# Shaping a minibinder for a cupin domain protein

The target is a cupin type-2 domain-containing protein from Bacteroidota.

Target sequence: MPFVDFNSKKKVKIWEGITGALAHSDQMTFGHFHIDSGTVLPEHKHFHEQWSHVIEGELLFNIAGEELLLTAGMTAYIPSNVPHSAKALSACKVIDCFTPVRQDFAELERDNE

Starting minibinder: DDVDDLDDATIEARGRALLAQLVRNNQGIPLRMPRRRARLLLAAAGTRDETLDLEAGFTPFVGDDGNFYAKIEPGADPEAMWEALVRERRRRQ

Predicted structure:
């Protein structure tokens, strides 16, 4: 099915203050995430490269020691295994894309049973 | 697959693979783990203690929301994590 309405999909919690709907292709995972105001995602890394596009709100990103406040229309690129952290200074809506597929997230979608 | 339907060798092989995936997918924060994967890990380790510190950089626990989480320290080695679980399984039996 080539059309996805993320608004109609079940939400999955992945971290305190971060929930979202997910879709997966053969190569990529897309997530439409809501991040609660004040949420802190401490420094972490993963082998997936990631694009994080801010749709709404104020999201302070630190990527490999470089820090920038992202707002609507701004995008962060996180290469594979690069340490990064984030802090939501307001409630945020973000579209993330991961490659390769986040199979761990796909399994969490099924865990709602 | 239901963990109750798997033989011990399959549980071990899949448990080792799971640890490698956990390290690859996340280092640094506690990340939520699906219940099916948590059950596999517990079966492979022969334990029901959700808050083990295994001295191998791996801390599984159950959060206040009832979900299973695992924190993986940067640099954790999945083979060392597996060996720590096997030692804990033997201690409990």

The target's site includes a strand bearing Lys13 and Trp15, a loop from Pro42 to His48, and an acid-rich helix from Gln103 to Asp111.

All structures here, and all gains and losses in binding, are computed rather than measured. Each trial alters the reference, the best binder so far.

## The first helix and adjoining loop

What happens with methionine in place of loop residue Asn26 and lysine in place of strand residue Tyr69? The pair is predicted to be very damaging. The original residues only graze the target, at His44 to His46 and at Lys13 respectively. The variant has no reliable placement, and neither change can be singled out.

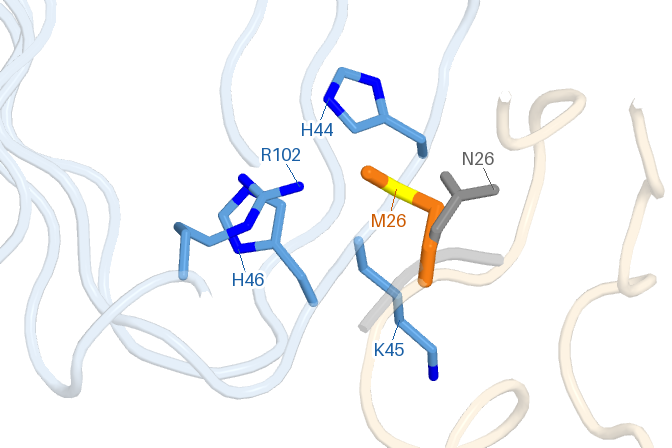
Methionine (orange) in place of Asn26 (gray), with target His44, Lys45 and His46 (blue). In every panel, a dashed line is a polar contact in that particular model; the text follows the consensus of the predictions, so the two can differ.

How does the first helix fare with glutamate in place of Gln21 and aspartate in place of Asn25? Together they are expected to enhance affinity greatly, and both enter the reference. Position 21 gains a faint contact with target Gln103. Asp25 still rests against target His48, but loses a hydrogen bond to Arg102 and lies near the like-charged Asp104. Binder Pro34 and Arg37 now meet that aspartate, so the benefit may be indirect.

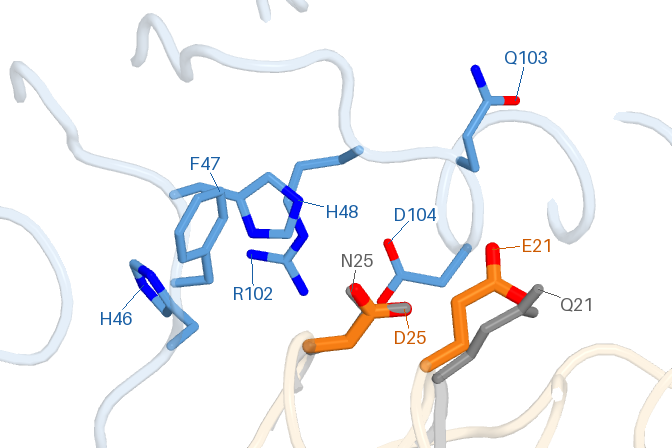
Aspartate in place of Asn25 and glutamate in place of Gln21, with target His48, Arg102, Gln103 and Asp104.

What about glycine in place of Pro34, just before the second helix? The predicted effect is positive, and glycine is kept. Proline lies against target Asp104, Glu107 and Leu108, whereas glycine only skims that helix. The salt bridge to target Glu107 passes from binder Arg37 to Arg36, suggesting that a freer backbone lets the second helix resettle.

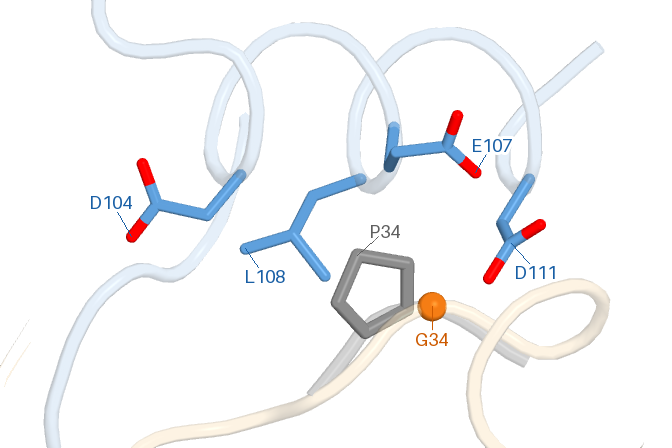
Glycine in place of Pro34, with target Asp104, Glu107 and Leu108.

What does alanine in place of Arg24 do in the first helix? It is predicted to diminish binding sharply. Arginine lies against target Phe47, and their backbones share a hydrogen bond. Alanine could form that bond, yet no dependable complex emerges, suggesting that side-chain packing matters too.

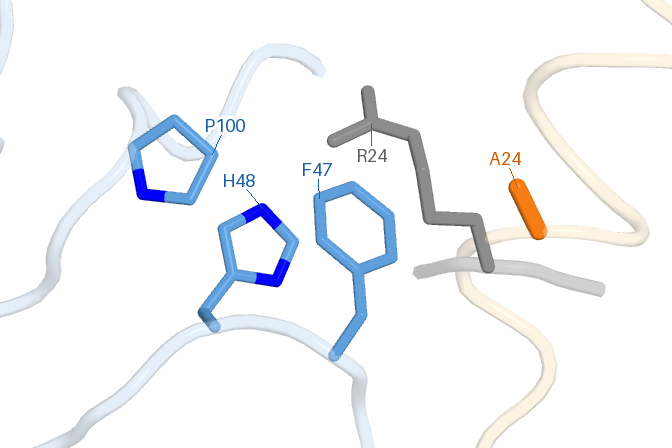
Alanine in place of Arg24, with target Phe47, His48 and Pro100.

## The central loop and its surroundings

What follows from alanine in place of Ile29 and glutamate in place of Asp53, both in loops? This is a much poorer predicted binder. Isoleucine spans target Trp15, Pro42 and His44, while alanine reaches only His44. Position 53 has no lasting target contact either way, so lost hydrophobic packing is the likelier cause, though it is not isolated.

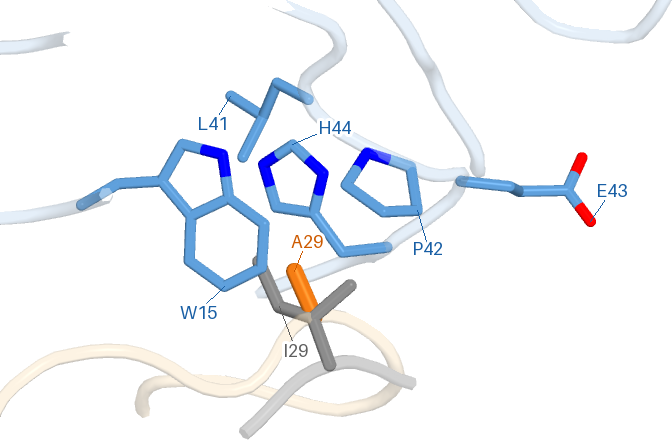
Alanine in place of Ile29, with target Trp15, Pro42 and His44.

How does glutamate in place of Asn67, on the second strand, compare? It is predicted to be advantageous and joins the reference. Asparagine has no stable target contact, and glutamate sits near the like-charged target Asp111. Binder Leu31 gains contact with target Trp15, but the contacts do not clearly explain the result.

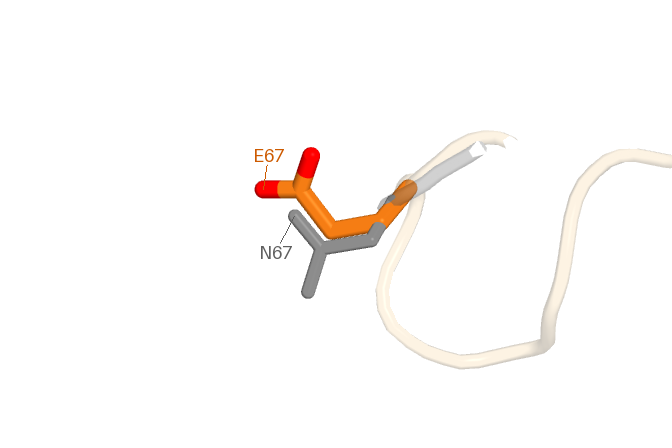
Glutamate in place of Asn67, with no target residue close enough to draw.

And leucine in place of Pro30, in the central loop? The predicted effect is strongly negative. Proline rests against target Trp15, while the leucine variant cannot be placed with confidence. Proline's ring may both fit the aromatic surface and hold the loop in shape.

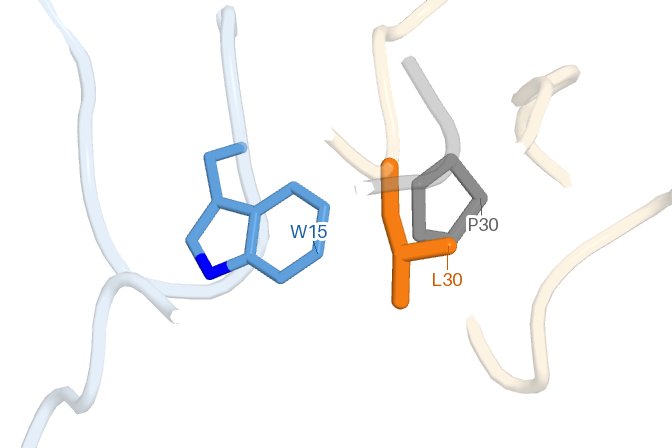
Leucine in place of Pro30, with target Trp15.

What if methionine in place of Asn26 comes with phenylalanine in place of second-helix Arg36? The combination is expected to reduce affinity. Methionine fits more closely against target His44 and His46, but phenylalanine gives up the salt bridge to target Glu107. That loss may outweigh the added packing, although methionine could itself be costly.

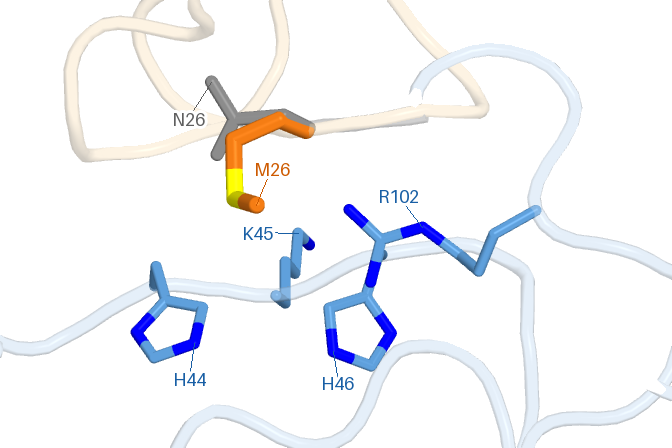
Methionine in place of Asn26, with target His44, Lys45 and His46.

How does alanine in place of Pro30 fare? It is predicted to be highly damaging. Close contact with target Trp15 dwindles to a light touch. Since neither alanine nor leucine substitutes, proline's shape or rigidity probably counts.

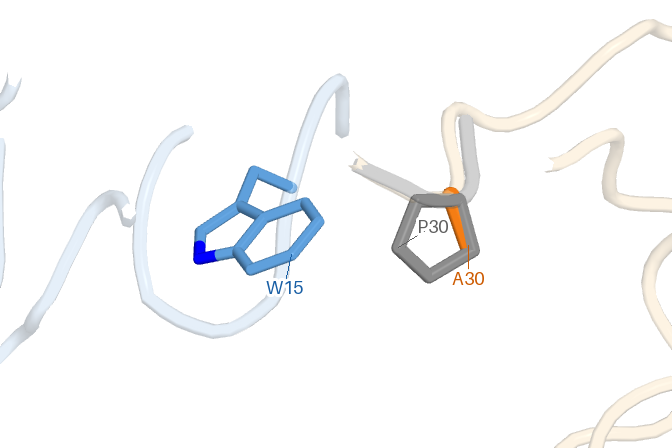
Alanine in place of Pro30, with target Trp15.

## Contacts along the target's loop and helix

What comes of phenylalanine in place of Arg24 and tyrosine in place of loop residue Pro74? The pair is predicted to boost binding, and both are carried forward. Phe24 keeps the backbone bond and packing with target Phe47 while extending to His48 and Pro100. Where proline merely brushes target Lys45, Tyr74 hydrogen-bonds to Glu43 and lies across Glu43, His44, Lys45 and Pro83. Either ring may help by covering more surface.

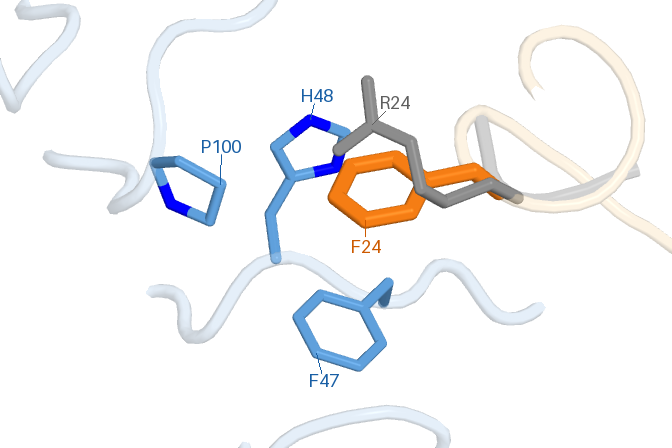
Phenylalanine in place of Arg24, with target Phe47, His48 and Pro100.

What about tyrosine in place of Phe24 with alanine in place of Ile29? The result is a poorer predicted binder. Tyrosine loses target Pro100, and alanine loses target Trp15 and His44 while gaining a backbone bond to Glu43. Thinner packing at either position could be responsible.

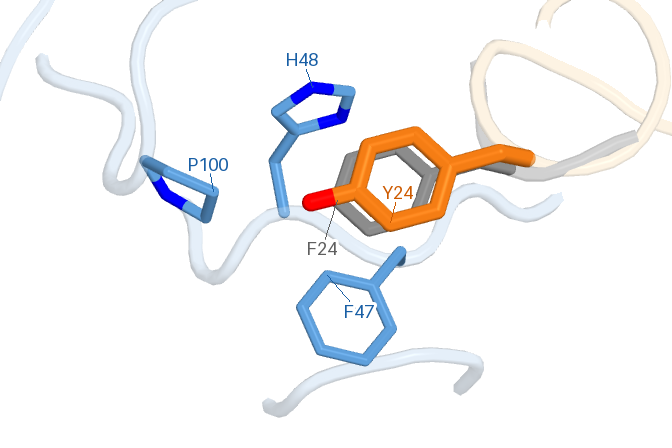
Tyrosine in place of Phe24, with target Phe47, His48 and Pro100.

What does aspartate in place of Arg32 do in the central loop? It is expected to reduce affinity greatly. Arginine hydrogen-bonds to the backbone of target Lys13 and leans on Leu108, whereas the variant finds no convincing placement. Aspartate is probably too short, and its side chain cannot donate that bond.

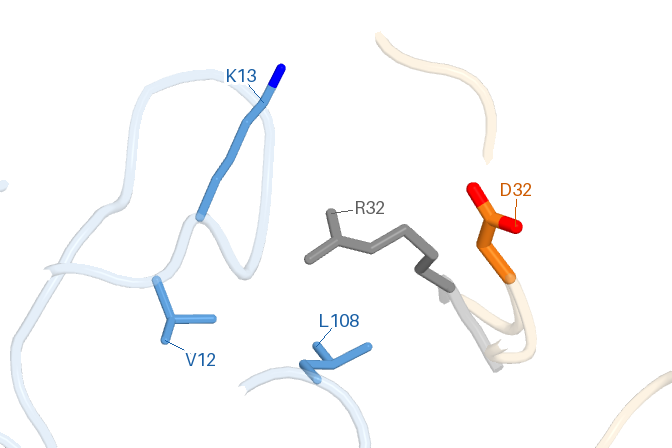
Aspartate in place of Arg32, overlaid on the reference pose, with target Lys13 and Leu108.

How do valine in place of Phe24 and tyrosine in place of Arg32 compare? Their predicted effect is strongly negative. Valine keeps target Phe47 but misses His48 and Pro100. Tyrosine trades the bond to target Lys13 for one to Asp111, which binder Arg35 releases. The new contacts apparently cannot offset the losses.

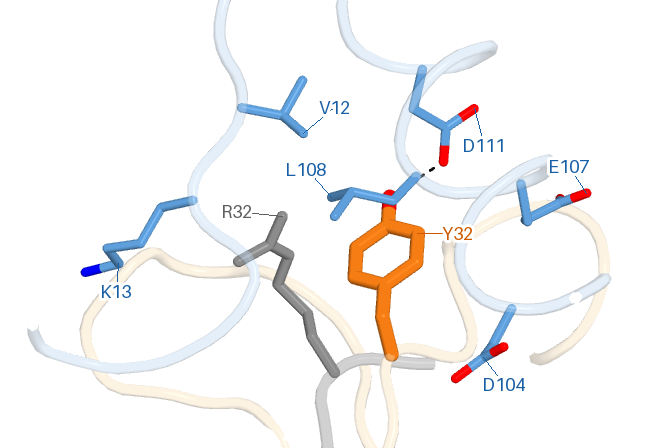
Tyrosine in place of Arg32, with target Lys13, Leu108 and Asp111.

What happens with serine in place of Phe24 and arginine in place of loop residue Gln27? They are predicted to diminish binding severely. The original residues lie against target Phe47 and Lys45 respectively, each pairing backbone to backbone. No trustworthy complex emerges, perhaps because this paired stretch loses its support.

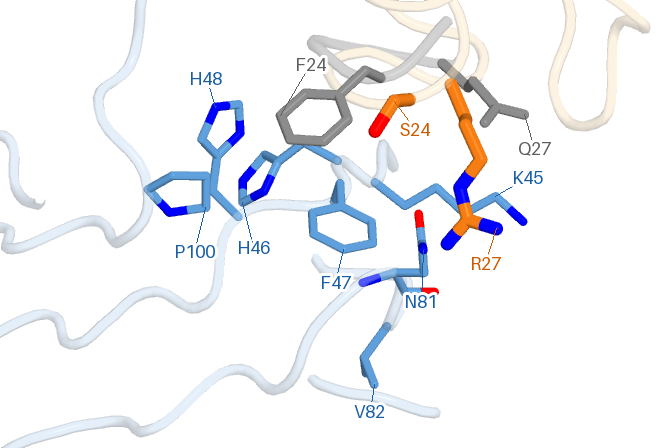
Serine in place of Phe24 and arginine in place of Gln27, overlaid on the reference pose, with target Lys45 and Phe47.

What about tryptophan in place of Phe24 and methionine in place of Ile29? The pair is predicted to be damaging. Both keep their predecessors' contacts, and methionine adds a backbone bond to target Glu43. Binder Leu31 leaves target Trp15, however, so the new shapes may shift the loop.

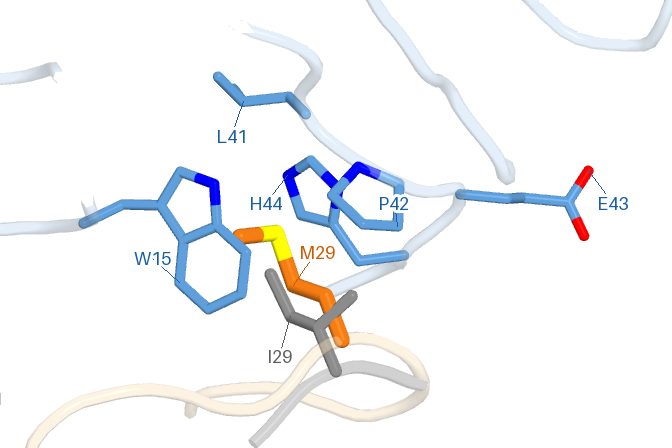
Methionine in place of Ile29, with target Trp15, Pro42, Glu43 and His44.

And asparagine in place of both Gln27 and Arg36? This is a far poorer predicted binder. Asn27 preserves the contacts with target Lys45 and adds a hydrogen bond. Asn36 exchanges the salt bridge to target Glu107 for a backbone hydrogen bond. The lost charge pair is a plausible cause, but shortening residue 27 may contribute.

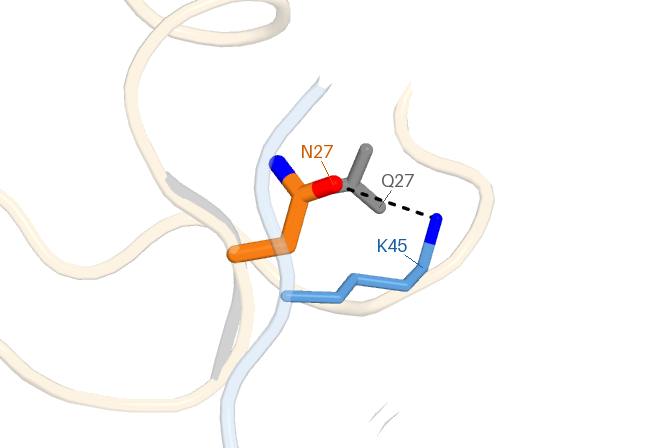
Asparagine in place of Gln27, with target Lys45.

What if serine in place of Phe24 accompanies arginine in place of loop residue Gly28? They are expected to reduce affinity sharply. Serine retains only the backbone bond to target Phe47. Arginine forms a salt bridge with target Glu43, which glycine only brushes, but binder Tyr74 loses packing against Glu43 and Pro83. The lost packing probably outweighs the bridge.

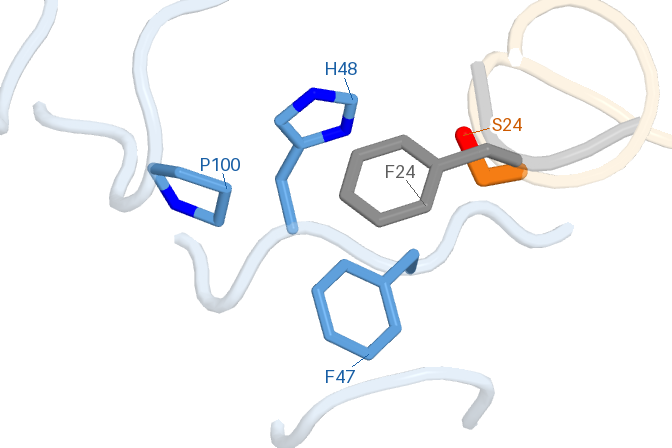
Serine in place of Phe24, with target Phe47, His48 and Pro100.

How does methionine in place of Gly34 fare? It is predicted to be very damaging. Glycine skims target Leu108 and Asp111, while the variant's placement is uncertain. A long side chain may not fit beside this helix.

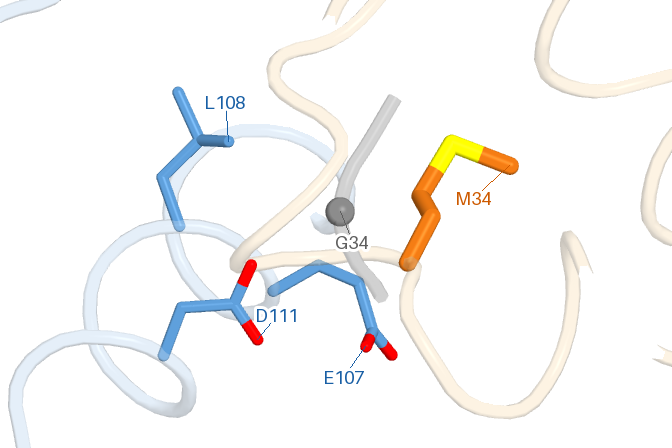
Methionine in place of Gly34, overlaid on the reference pose, with target Glu107, Leu108 and Asp111.

## The whole interface

The best design, a far better predicted binder than the start, carries Glu21, Phe24, Asp25, Gly34, Glu67 and Tyr74.

Final sequence: DDVDDLDDATIEARGRALLAELVFDNQGIPLRMGRRRARLLLAAAGTRDETLDLEAGFTPFVGDDGEFYAKIEYGADPEAMWEALVRERRRRQ

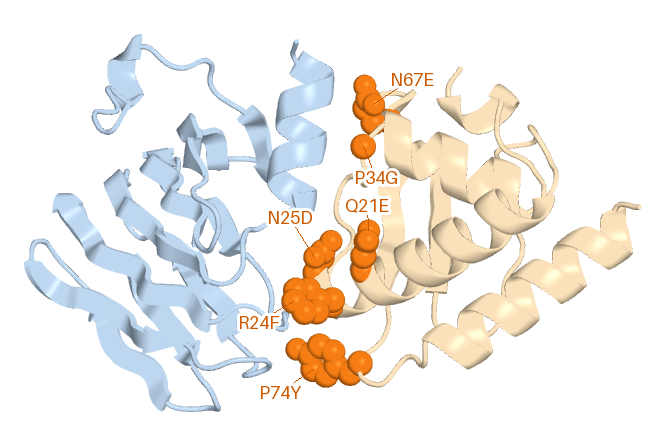
The final complex, with the target pale blue, the binder pale orange and changed side chains as orange spheres.

Along the target's loop, the predictions favor binder Phe24 and Tyr74 together for broad aromatic packing, with Gln27 pairing its backbone to target Lys45. Over target Trp15 they favor hydrophobic Ile29 and rigid Pro30, alongside Leu31. Near the acidic helix they favor glycine at binder position 34 and long, positive side chains: Arg32 reaching target Lys13's backbone, and Arg36 bridging to target Glu107.

They argue against small residues at binder positions 24 and 29, replacing Pro30, aspartate at 32 and a long side chain at 34. The evidence at positions 27, 29, 36 and 74 comes only from paired changes and is less certain.